# Nanobody design against a DUF4431 protein

The target is the DUF4431 domain-containing protein from *Morganella morganii*.

Target sequence: MTLTGTLKRVVFPGPPNYESVEEGDEPEPYWVLFTKAPLTCIKDSPDWGSNDQFQLIVRGDFYSKNQHYLNQQVSVTGEMFYAETGHHHTPVLIDVTAIKGVKVISPSDNH

Starting nanobody, numbered sequentially along the chain: DVQLVESGGGLVQPGGSLRLSCAASESISPNVLMAWYRQGPGEQRELVAVILILGSTLYADSVKGRFTISRDNAKNMVYLLMSNLRPEDTAVYYCNRPNKGPWGQGTQVTVSS

The two are predicted to dock like this:
Amino acid sequence: MTLTGTLKRVVFPGPPNYESVEEGDEPEPYWVLFTKAPLTCIKDSPDWGSNDQFQLIVRGDFYSKNQHYLNQQVSVTGEMFYAETGHHHTPVLIDVTAIKGVKVISPSDNH
Amino acid sequence: DVQLVESGGGLVQPGGSLRLSCAASESISPNVLMAWYRQGPGEQRELVAVILILGSTLYADSVKGRFTISRDNAKNMVYLLMSNLRPEDTAVYYCNRPNKGPWGQGTQVTVSS
């Protein structure tokens, strides 16, 4: 599955309470893909059909290699799944296999 | 440890409106998702509405256009405004953080003539 959107780093509250870093919970930074349109390719799940935020699950040195994509339009390929644990901070996540940049093309550029 | 308390339920006629409130005992980060769920008689608990990061919202198809989730972080409150209520909306309504923590007692909504 390939999703396009803006990639941002978000700090979520983690253990013990998962409520507030300011109140003493551990900070859990993750990258989140924000899509402009809801996902339309999954017809039988309301959570997926309207969700526009996907926490990335990544491996190895993905963060260090891809820092230049933060706050940029990107295309992310991977497998989507529902949140299962307290460390999953968006309703749907993407287990990433690939990332690449996307150039924004305005309609006026096509004339 | 935050406590979440639901209120605002009651008996209402079809076509009526209610506003449910979810009071948190202390501040919850705006980056924490908040959600409303409901459980009807003999049914499994189902997701009704979610308020996401930056204020985006999700709704179950059965409530789209009739229910509105919102939050007031300064007051530690989450709301569910229910309009055009139907008998099938009868349930105990719960607020929670998705996939986190224990459930509260909920608030009963009954839609009946």

All structures and binding changes here come from a computational model judging predicted interfaces, and none has been measured.

## The CDR2 and CDR1 loops

What happens if we make L52→I in the binder's CDR2? The design ranks far lower than the starting nanobody, our baseline. Binder L52 rests against the target's Q53 and P91, and with isoleucine the model cannot place the binder reliably. The two side chains are equally large and similarly hydrophobic, but isoleucine branches closer to the backbone, so shape may be what matters.

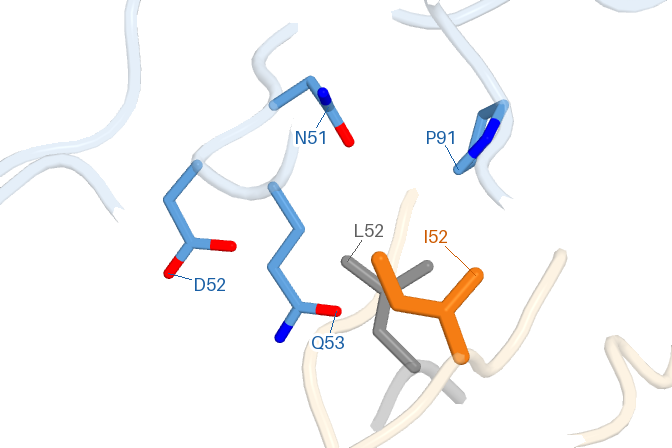
Binder L52→I with target N51, D52, Q53 and P91, showing the old side chain in gray, the new one in orange and the target's residues in blue. In every panel, a dashed line is a polar contact in that particular model; the description keeps to bonds found in a majority of the models.

How does the neighboring position take I53→H? This is a large predicted loss. Binder I53 touches the target's F12 and Q53 and forms a backbone hydrogen bond with Q53. The histidine design has no dependable bound arrangement, perhaps because a flat, polar ring is a poor substitute for an aliphatic chain beside F12.

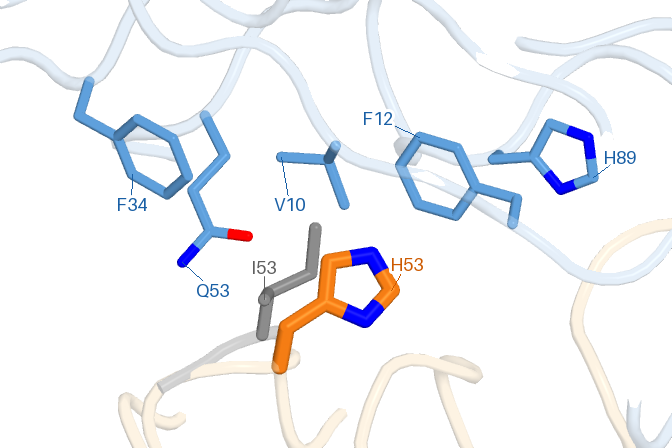
Binder I53→H, laid onto the baseline's pose, with target V10, F12, F34, Q53 and H89.

And if the side chain stays aliphatic, with I53→V? That also scores far below the baseline, and the binder's placement is uncertain. Valine keeps isoleucine's branching but is one carbon shorter. It may fail to reach far enough toward the target's F12 and Q53.

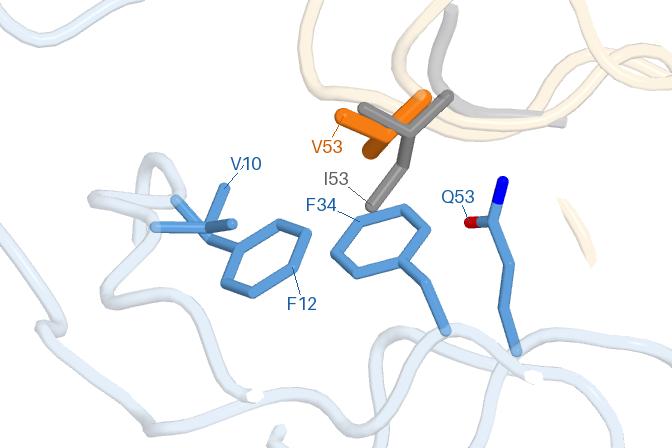
Binder I53→V with target V10, F12, F34 and Q53.

Over in CDR1, what does V32→L do? It is predicted to weaken binding sharply. Binder V32 sits against the target's P13, while the leucine design finds no convincing docked position. Both residues are hydrophobic, which suggests that this spot favors valine's compact shape.

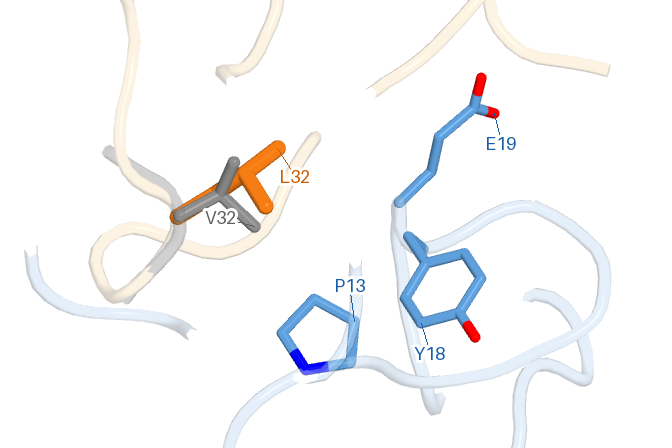
Binder V32→L with target P13, Y18 and E19.

Would a charge serve in CDR2, as in L52→R? The design ranks far below the baseline. The target's acidic D52 is nearby, but no trustworthy complex emerges to show the arginine pairing with it. A long, charged side chain probably cannot reproduce leucine's fit against the target's Q53 and P91.

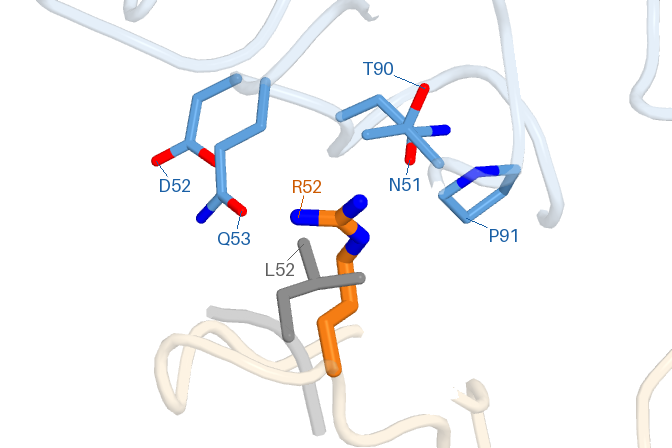
Binder L52→R with target N51, D52, Q53, T90 and P91.

What about a larger residue at the next position, I53→Y? Here too the predicted loss is large, and the model is unsure where the binder belongs. Aromatic rings can stack with a phenylalanine such as the target's F12, but only given the room and the angle. Tyrosine may be too bulky, or its hydroxyl may lack a partner.

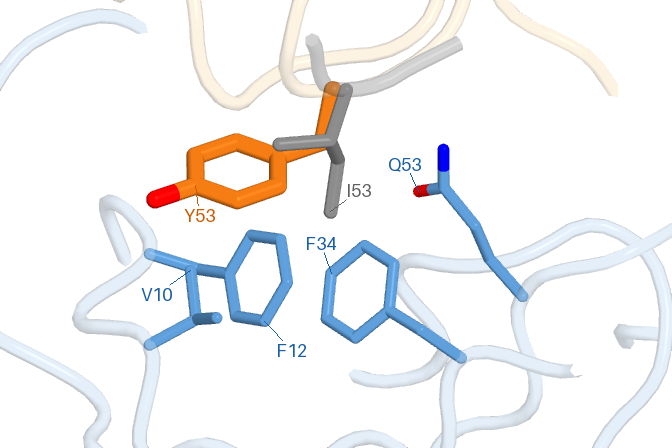
Binder I53→Y with target V10, F12, F34 and Q53.

How does an acid fare in CDR1, with N31→E? It scores far below the baseline. Binder N31 lies against the target's V10 and F12 and hydrogen-bonds to the backbone of V11, whereas the glutamate design has no well-defined pose. Glutamate is longer, is charged and lacks asparagine's hydrogen-bond donor, and any of these could be costly on such a nonpolar stretch of strand.

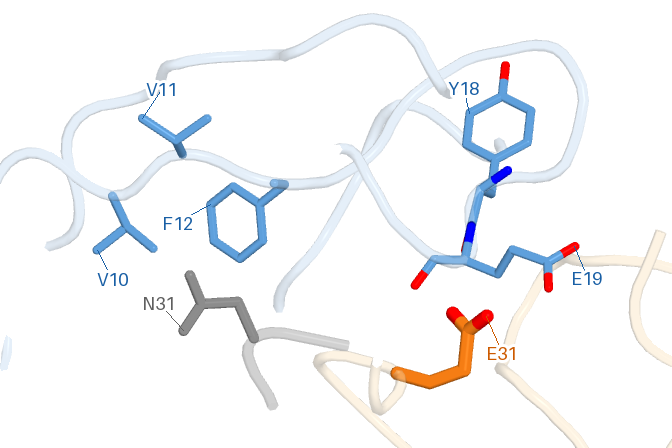
Binder N31→E, laid onto the baseline's pose, with target V10, V11, F12, Y18 and E19.

What does a ring without a hydroxyl do, in I53→F? It ranks far lower, again without a reliable complex. Phenylalanine is thoroughly hydrophobic, so polarity alone cannot account for the failures of histidine and tyrosine. The surface around the target's F12 seems to suit rigid rings poorly.

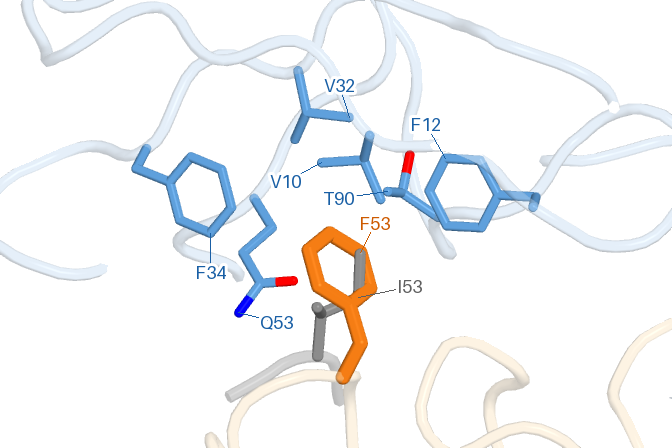
Binder I53→F with target V10, F12, V32, F34, Q53 and T90.

Suppose phenylalanine goes into CDR1 instead, as S29→F? The result is a large predicted loss. Binder S29 touches the target's P13, and its backbone hydrogen-bonds to the backbone of target E19. That bond holds the chains close together, so a bulky ring could crowd them apart, although the mutant's placement is too uncertain to confirm this.

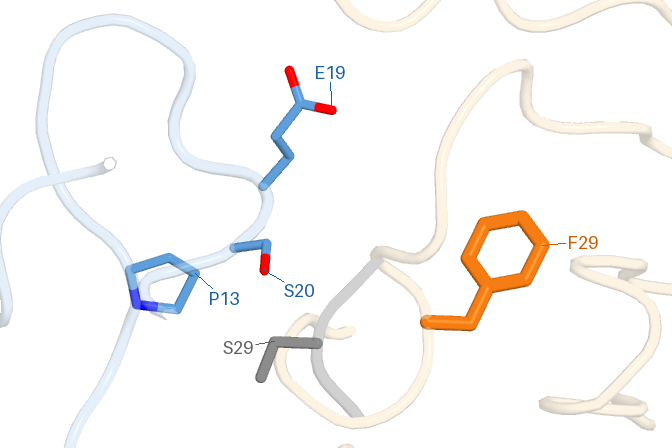
Binder S29→F, laid onto the baseline's pose, with target P13, E19 and S20.

How does a polar residue do in the same loop, with V32→Q? It scores below the baseline, though less drastically than leucine. The glutamine still meets the target's P13. Elsewhere, binder N99 comes against target T85, and binder D1 moves away from the like charge of target E19. These changes look harmless, so the contacts do not explain the loss, but both replacements of V32 are longer than valine and both rank lower.

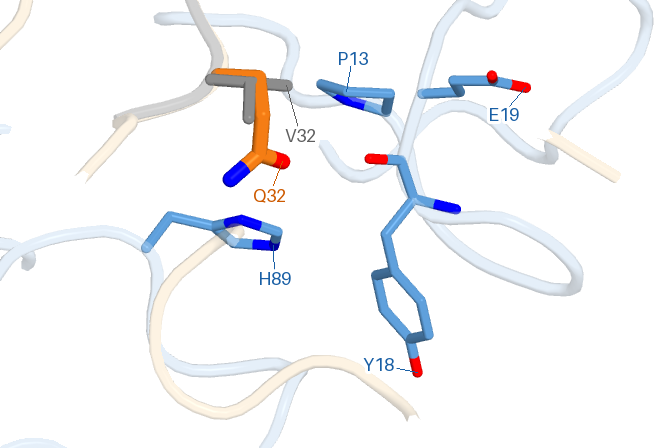
Binder V32→Q with target P13, Y18, E19 and H89.

## CDR3 and position 52

What comes of exchanging one positive residue for another in CDR3, with K100→R? The ranking is essentially unchanged, and the baseline keeps its lysine. Binder K100 only grazes the target's Y18, while arginine lies against Y18 and G86 and hydrogen-bonds to the G86 backbone. Its guanidinium group is well suited to such interactions, yet extra contacts do not necessarily bring a predicted gain.

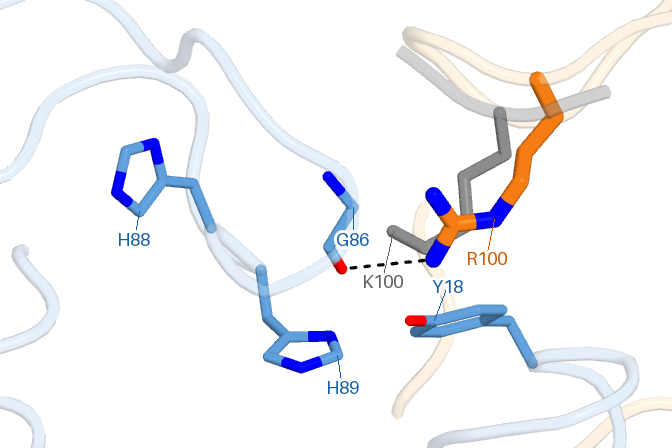
Binder K100→R with target Y18, G86, H88 and H89.

What if we add a positive charge one residue earlier, with N99→K? This is predicted to weaken binding greatly. Binder N99 just brushes the target's A83 and E84, and one might expect lysine to pair with that glutamate. Instead, the model loses confidence in the whole arrangement. Such slight contacts do not explain this, and asparagine may matter for the shape of CDR3 itself.

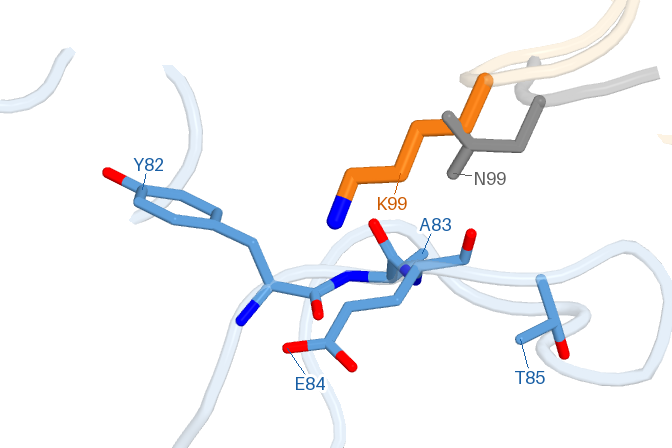
Binder N99→K, laid onto the baseline's pose, with target Y82, A83, E84 and T85.

Back in CDR2, how does L52→Q compare? It ranks lower, though not as low as the isoleucine and arginine designs. Glutamine keeps the contact with target Q53 and adds a hydrogen bond to target D52, but it gives up P91. Binder E26 also moves away from the like charge of target E23. Neither that relief nor the new bond makes up the difference, which suggests that leucine's particular nonpolar fit against the proline is worth more.

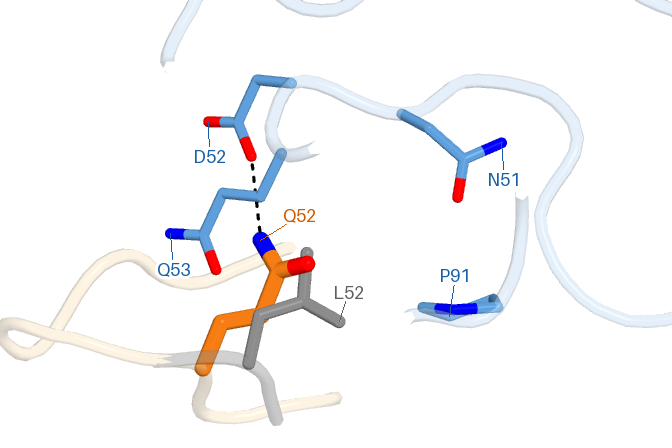
Binder L52→Q with target N51, D52, Q53 and P91.

What does P98→F do in CDR3? It is a predicted gain, and this design becomes the baseline. The proline has no consistent contact with the target, whereas phenylalanine settles against A83, H89, T90 and P91 in the target's loops. The ring probably helps by covering surface that proline leaves unused, and removing proline may also free the loop's backbone.

The rest of the interface adjusts. Binder I53 reaches target V10, binder D61 meets target P46, and binder N99 hydrogen-bonds to the backbone of target T85. Meanwhile, binder N31 loses target F12, binder L52 loses target P91, and binder I53 no longer rests against target Q53, though their backbone hydrogen bond survives.

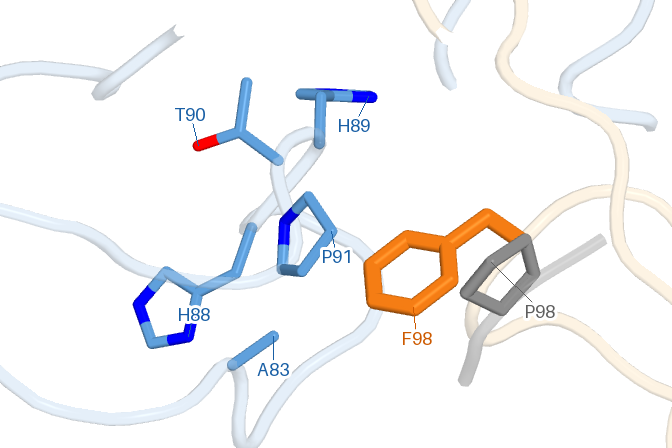
Binder P98→F with target A83, H88, H89, T90 and P91.

## Positions 53 and 33

With F98 in place, what is the effect of I53→L? The design scores above the baseline and replaces it, so both mutations carry forward. Leucine keeps isoleucine's contacts with the target's V10, F12 and F34 and the backbone hydrogen bond with Q53. It also restores the close fit against Q53, while binder L52 regains target P91.

Moving the branch one carbon outward seems to let the side chain fill this site better, without valine's short reach or a ring's rigidity. Those other replacements were made with P98 still present, however, so the comparison is not exact.

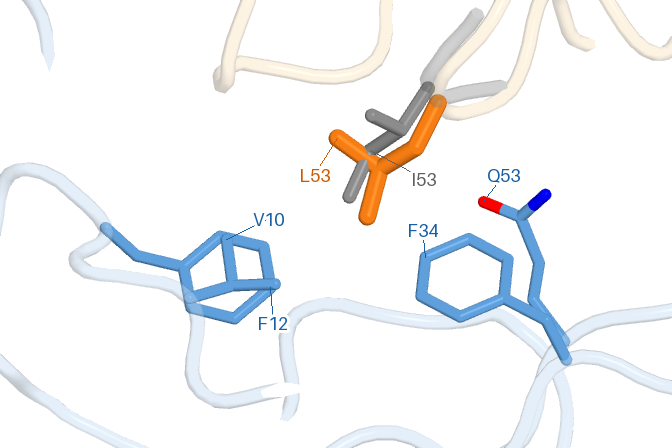
Binder I53→L with target V10, F12, F34 and Q53.

What happens when a CDR1 side chain is trimmed, with L33→A? That is predicted to weaken binding, so the baseline keeps its leucine. Binder L33 leans on the target's P91, while alanine makes only a glancing contact with target H89. Binder V32 also loses its contact with target E19, and binder L53 its close fit against target Q53. The larger side chain probably both covers the proline and steadies nearby parts of the interface.

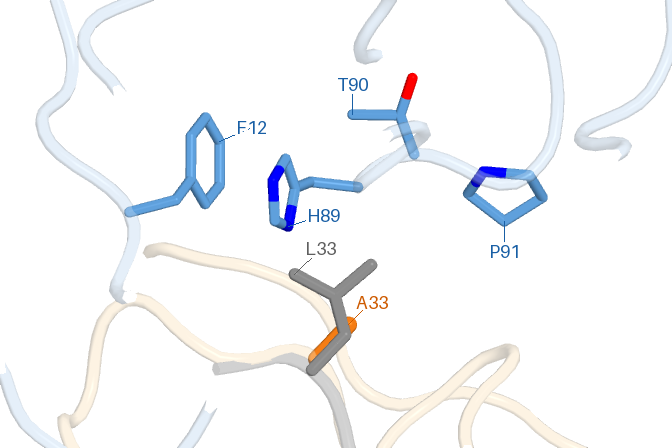
Binder L33→A with target F12, H89, T90 and P91.

## The interface as a whole

The best design carries I53→L/P98→F and ranks far above the starting nanobody, although its predicted interface is only moderately confident.

Final sequence: DVQLVESGGGLVQPGGSLRLSCAASESISPNVLMAWYRQGPGEQRELVAVILLLGSTLYADSVKGRFTISRDNAKNMVYLLMSNLRPEDTAVYYCNRFNKGPWGQGTQVTVSS

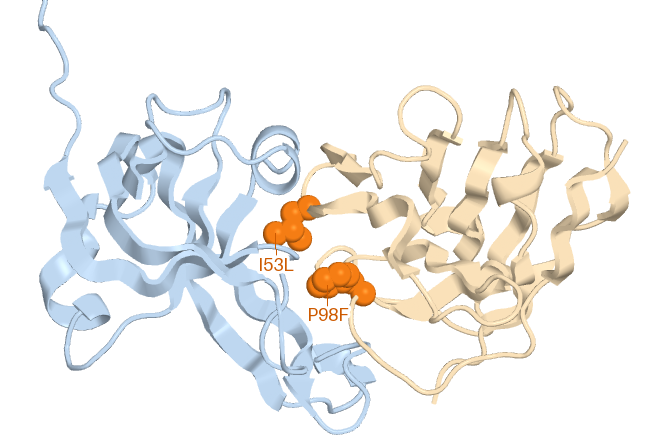
The whole final complex, with the target in pale blue, the binder in pale orange and the side chains changed by I53→L/P98→F as orange spheres.

The predictions favor well-fitted hydrophobic side chains on two patches of this target. One is the strand surface of V10, F12, F34 and Q53, best served by leucine at binder position 53, with binder L54 also touching F34. The other centers on target P91. It favors leucines at binder positions 33 and 52, and a phenylalanine at 98 that extends across the target's A83, H89 and T90.

Along the target's V10 to P13 strand, the predictions favor keeping the binder's compact S29, N31 and V32. Polar contacts complete the modelled interface, though most are untested by mutation. Binder S56 hydrogen-bonds to target D52, binder R97 forms a salt bridge with target E19, and binder N99 and K100 bond to the target's backbone at T85 and G86. Lysine and arginine rank about equally at position 100.

The changes to avoid, by these predictions, are rings or valine at binder position 53, a bulky ring at 29, longer side chains at 32, alanine at 33, and isoleucine or glutamine at 52. The new charges tried at 31, 52 and 99 all rank far lower, even where an opposite charge lies nearby. Above all, the model favors a close match of shape, since two residues as similar as leucine and isoleucine can rank far apart.